The starting design was a 63-residue minibinder that lay with its first and third helices against the flagellar protein FliS from Veillonellaceae. Nobody measured binding here: all structures and outcomes were computed predictions.

FliS target: MTGQLQRNRSVSKDTERRKAMNTMYDAVMKMEQLLGVYERLIDDLAGYMKENGIDYTNDDSVHPAIMLYSEAGRIYSRLLRTRKMEDLLRMEGEYNLMNGMVNEMKAGAWANLSGEDVSRKVM

Starting binder: MSRSDLADEVIDYFRAVARASGSPDGAELEILLDELQRAFHAGDKAEYRRVFRRVQRVMDRLD

This is the structural model for those sequences.
Amino acid sequence: MTGQLQRNRSVSKDTERRKAMNTMYDAVMKMEQLLGVYERLIDDLAGYMKENGIDYTNDDSVHPAIMLYSEAGRIYSRLLRTRKMEDLLRMEGEYNLMNGMVNEMKAGAWANLSGEDVSRKVM
Amino acid sequence: MSRSDLADEVIDYFRAVARASGSPDGAELEILLDELQRAFHAGDKAEYRRVFRRVQRVMDRLD
Repeated sequence: MTGQLQRNRSVSKDTERRKAMNTMYDAVMKMEQLLGVYERLIDDLAGYMKENGIDYTNDDSVHPAIMLYSEAGRIYSRLLRTRKMEDLLRMEGEYNLMNGMVNEMKAGAWANLSGEDVSRKVM
Repeated sequence: MSRSDLADEVIDYFRAVARASGSPDGAELEILLDELQRAFHAGDKAEYRRVFRRVQRVMDRLD
């Protein structure tokens, strides 16, 4: 986006237009950043499920990774139509939470639960 | 973080998603997530599996 006005010599009359263009530029840049991190998150989840034999199309699959994968995809679709910085920052917070849960899952917390799926039967 | 804490964290996150939806499907999802959480902690595997599938179907309608 080339919405930056000539900085030097600009008359302050364009101040409101410059602010609007800067805000739009910042939102576009944030949206593109978030598209990238959500794509990586989706790829991470898909890879995790493949490595662990989790098939989300199988009616017997109950792994929480399936829920996270579906939600990341939904947020990605919503991100394509999000224009307000406030909303984008909220979606960034959602990414941080989901990515944290995925990292804990990959570090073995959920793998231990999967290995203890037999153990959960005795609860 | 304990295994039980991770399960609760995932369910709490989706409860917030359901609440933010503001729709009848979101309200249904909140109820189902409560049932899922109770079944998980009770160790009721059959109930957990049954409720999980319902959660999936409601989430697909949100998506």

On the binder's helix 1, L6 and A7 rested against FliS W110, while E9, V10 and Y13 gathered around FliS M101, and F14 met FliS M67, L68 and E71. From helix 3, Y48, R49 and F52 covered FliS V62, and R53 lay against FliS D59 in the same target loop. Binder F52 and M59 also contacted FliS M67. Each candidate was one substitution in the best binder so far, which I call the template.

Predicted binding under F40R was essentially preserved. The helix 2 phenylalanine had no consistent target contact, and arginine only grazed FliS E116. A few contacts near the binder's N-terminus dropped out while its V10 picked up FliS P64, and the starting design remained the template.

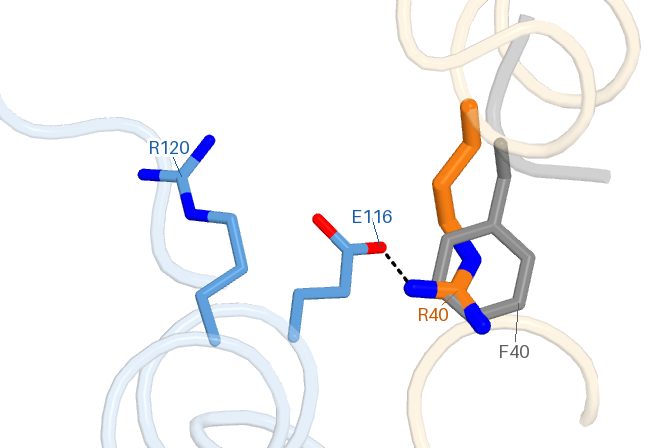
F40R is shown near FliS E116 and R120, with the old side chain in gray, the new one in orange and target residues in blue. These views use one predicted model apiece and draw its polar contacts as dashes; the text goes by what most predictions agree on, which may be fewer bonds.

With L62I, the modelled complex was about as stable as before. Leucine in the binder's C-terminal tail had only brushed FliS R74, so there was probably little to lose when isoleucine made no lasting contact. It was not kept.

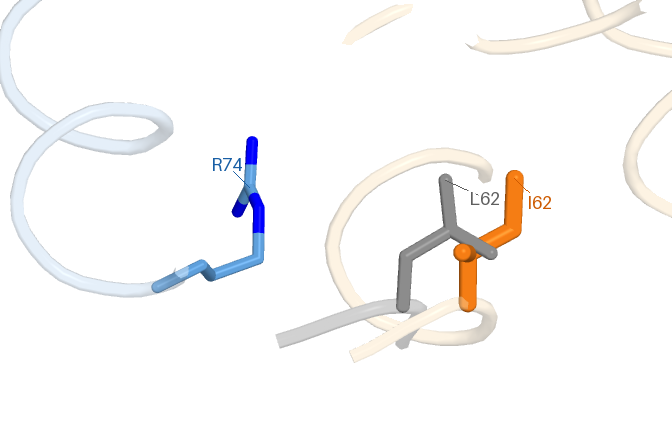
L62I is shown with FliS R74.

The D12E candidate roughly matched the template as a predicted binder and was set aside. Neither acidic side chain engaged the target from this helix 1 position, and the contact between binder R53 and FliS D59 lapsed at no evident cost.

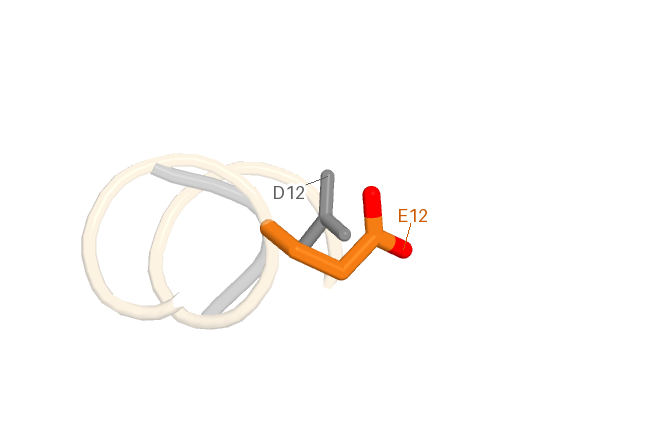
D12E is shown with no FliS residue close enough to draw.

For D63Q, computed binding held about steady, leaving the template unchanged. The terminal aspartate had skimmed FliS R74, and glutamine found no regular partner, suggesting that the negative charge contributed little.

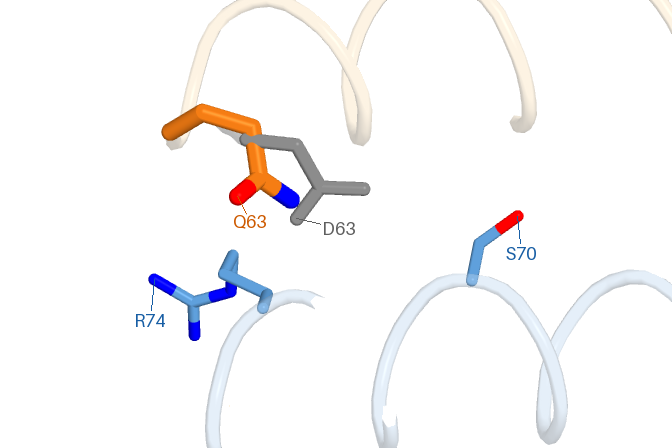
D63Q is shown with FliS S70 and R74.

Predicted binding under M59E was impaired. Methionine on helix 3 had nestled against FliS M67, whereas the glutamate variant could not be placed on the target with confidence. A likely reason was the cost of stripping water from a carboxylate beside a nonpolar side chain.

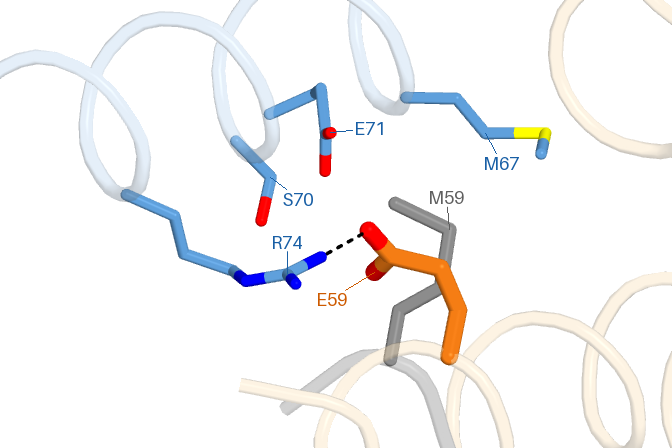
M59E is shown with FliS M67, S70, E71 and R74.

Once the binder acquired R53K, the modelled complex was more stable. Arginine on helix 3 had simply leaned on FliS D59. Lysine kept that contact and hydrogen-bonded to the backbone of FliS D59 and S61, while binder R3 gained a contact with FliS A111. The compact ammonium group probably fitted the loop's carbonyls better than the broad guanidinium had. This candidate became the template.

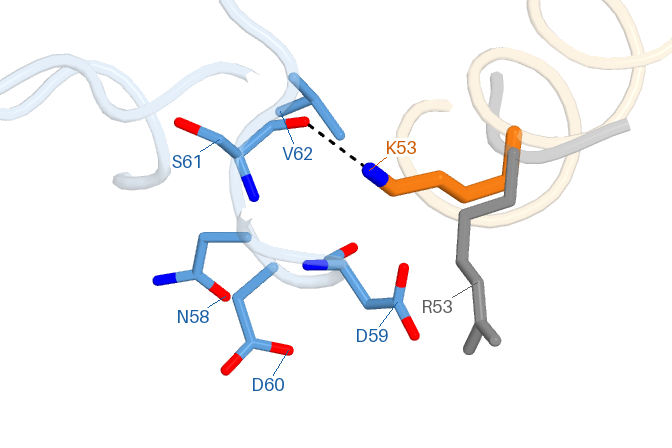
R53K is shown beside the FliS loop from N58 to V62.

Against F14Y, the template remained the better predicted binder. Phenylalanine on helix 1 had fitted against FliS M67, L68 and E71, but tyrosine gave no reliable binding arrangement. Its hydroxyl may have lacked room or a hydrogen-bond partner in that largely nonpolar patch.

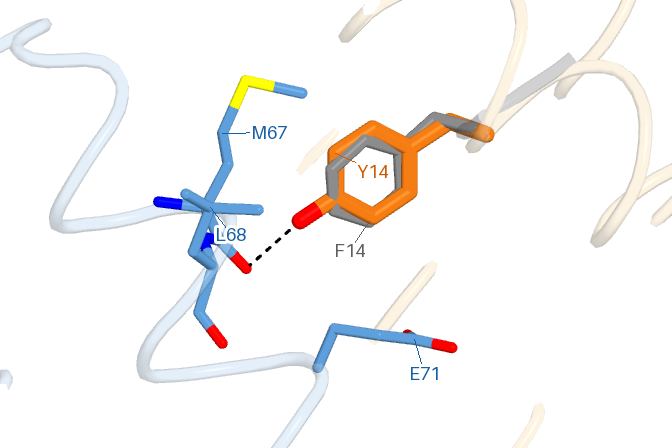
F14Y is shown with FliS M67, L68 and E71.

For K53Q, expected binding was lower. Where lysine had bonded to the target loop's backbone, glutamine left the binder's placement uncertain. An amide can donate hydrogen bonds too, so lysine's reach or charge probably mattered.

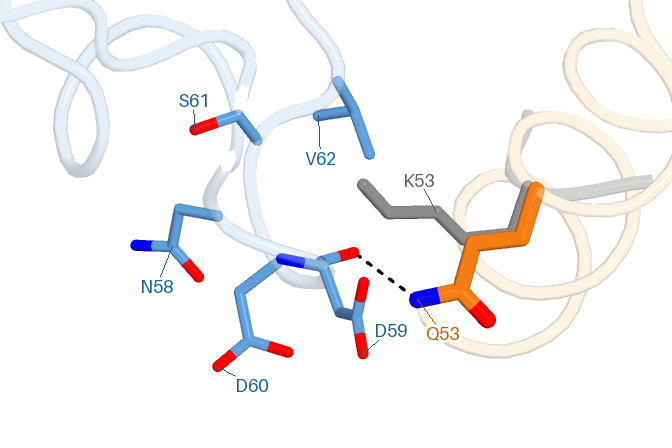
K53Q is shown with FliS residues N58 through V62.

Modelled binding also suffered under K53L. Leucine kept only a glancing contact with FliS D59, and its side chain could not replace the hydrogen bonds. With arginine, glutamine and leucine all behind it, lysine seemed to offer the best combination of shape and charge, and it stayed.

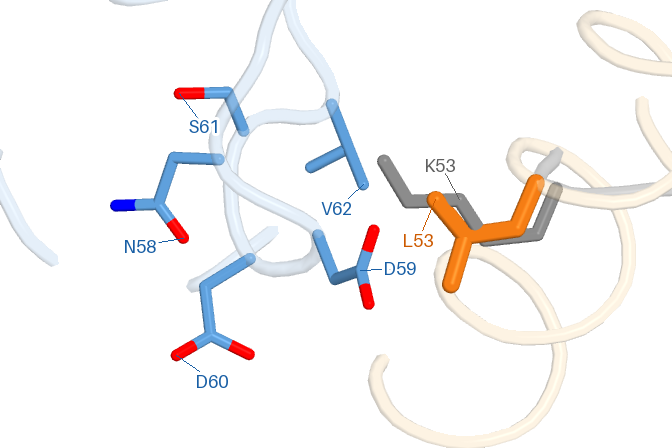
K53L is shown next to FliS N58, D59, D60, S61 and V62.

With F52Y, the predicted complex was less stable. The helix 3 phenylalanine had spanned FliS V62, H63 and M67, and the tyrosine variant had no convincing docked position. As at binder position 14, burying an added hydroxyl was a plausible penalty.

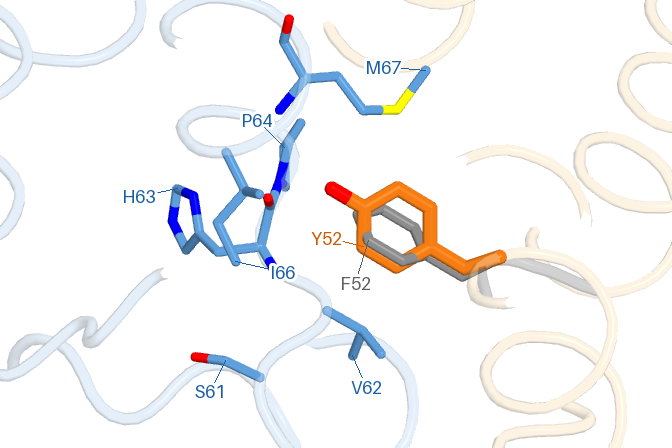
F52Y is shown laid onto the earlier design's pose, with FliS S61 to P64, I66 and M67.

The F52M candidate fell far behind the template in predicted binding. It too could not be positioned reliably, although methionine is hydrophobic. Together, the two substitutions suggested that the surface at FliS V62, H63 and M67 suited a rigid, flat ring without a polar tip.

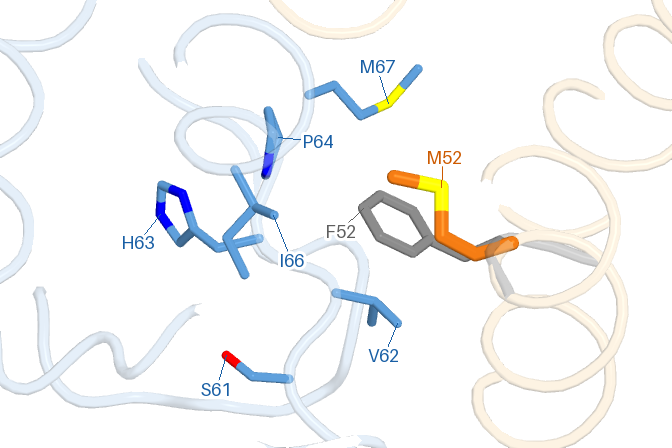
F52M is shown with FliS S61 to P64, I66 and M67.

For S4W, computed binding was lower. Neither serine nor tryptophan held a target contact from this spot early in helix 1, but the binder shifted, its R3 losing FliS A111 and its V10 gaining FliS P64. The bulky ring may have disturbed the fit indirectly.

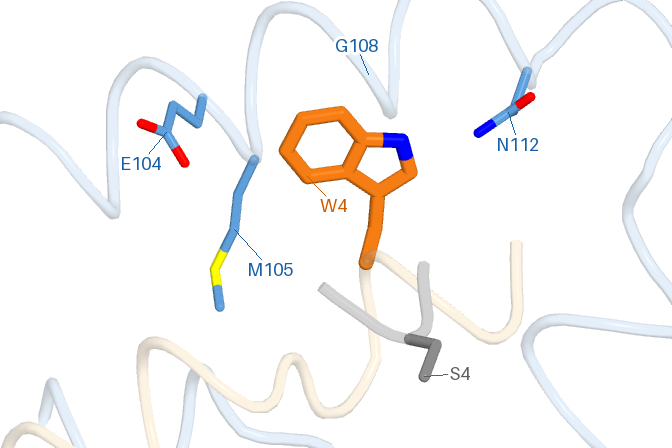
S4W is shown with the old binder laid onto the new pose, near FliS E104, M105, G108 and N112.

Predicted binding under D63L was weakened. Leucine settled against FliS R74, which aspartate had only skimmed, and binder V10 gained FliS P64, so the contacts did not explain the loss. Since glutamine had been tolerated, the chain end may simply have preferred a polar residue.

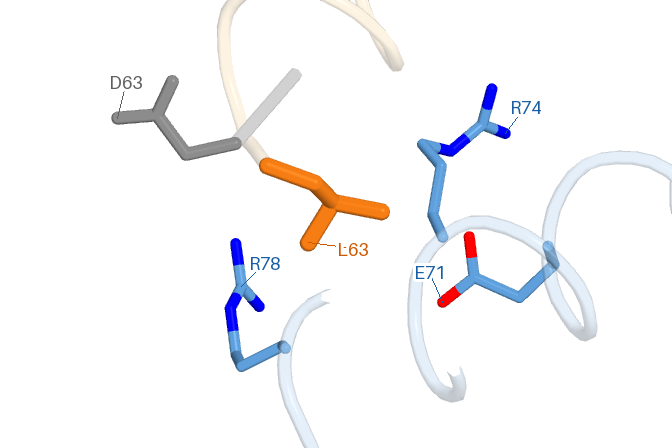
D63L is shown with FliS E71, R74 and R78.

When the binder acquired V10I, the modelled complex was far more stable. Valine on helix 1 had contacted FliS M101, and isoleucine, one carbon larger, bridged FliS M101 and P64. On helix 3, F52 gained FliS I66, Q56 hydrogen-bonded to the backbone of FliS Y56, and K53 traded its backbone bond with FliS D59 for one with N58. Valine had reached FliS P64 in other candidates without an overall gain, so the benefit probably came from fuller packing and the accompanying adjustments along helix 3. V10I joined R53K in the template.

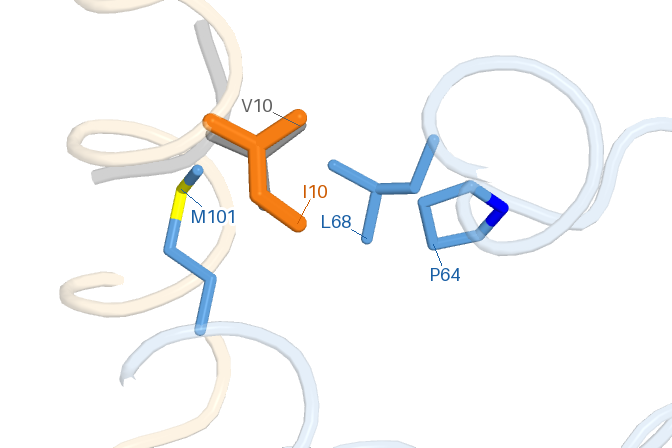
V10I is shown with FliS P64, L68 and M101.

The A27E candidate was about level with this new template in predicted binding. Neither residue engaged FliS from this helix 2 position, and a new contact between binder K45 and FliS M123 brought no clear benefit. Alanine was retained.

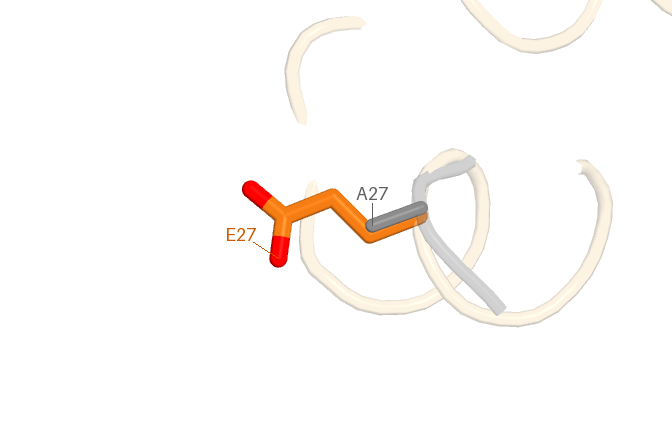
A27E is shown with no target residue near enough to appear.

For A16K, predicted binding was higher, and the substitution was kept. Neither alanine nor lysine made a persistent target contact from this helix 1 position, so the contacts offered no explanation. Longer-range electrostatics or an effect on the binder's own helix remained possibilities.

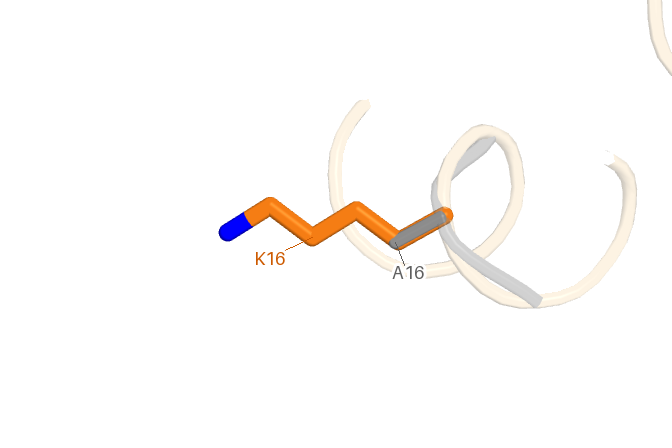
A16K is shown without FliS residues, as none lay close enough.

The best design overall carried V10I, A16K and R53K. It had a confidently modelled interface and was a far better predicted binder than the start.

Final binder: MSRSDLADEIIDYFRKVARASGSPDGAELEILLDELQRAFHAGDKAEYRRVFKRVQRVMDRLD

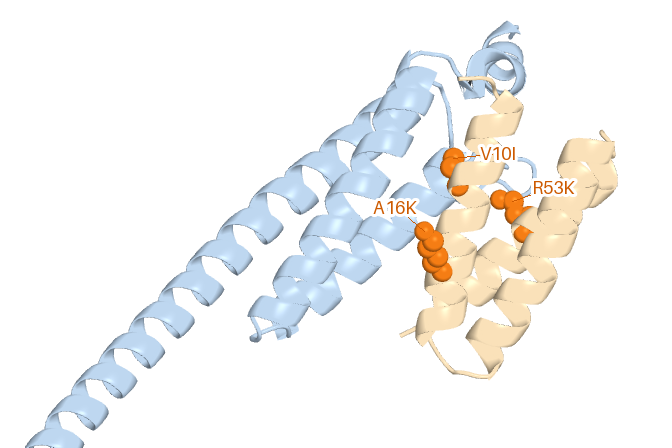
The whole final complex is shown with FliS in pale blue, the binder in pale orange and the side chains changed by V10I, A16K and R53K as orange spheres.

For this target, the predictions favored a closely fitted hydrophobic center: binder I10 between FliS P64 and M101, F14 against FliS M67 and L68, F52 across FliS V62, H63, I66 and M67, and M59 on FliS M67. Binder L6 and Y13 extended that surface, though neither was varied. At the edge, they favored lysine at binder position 53, bonding to the backbone of FliS N58 and S61. Lysine was also preferred at binder position 16, for less clear reasons.

They disfavored a hydroxyl on either central phenylalanine, methionine at binder position 52, glutamate at 59, glutamine or leucine at 53, and large hydrophobic residues at the peripheral positions 4 and 63.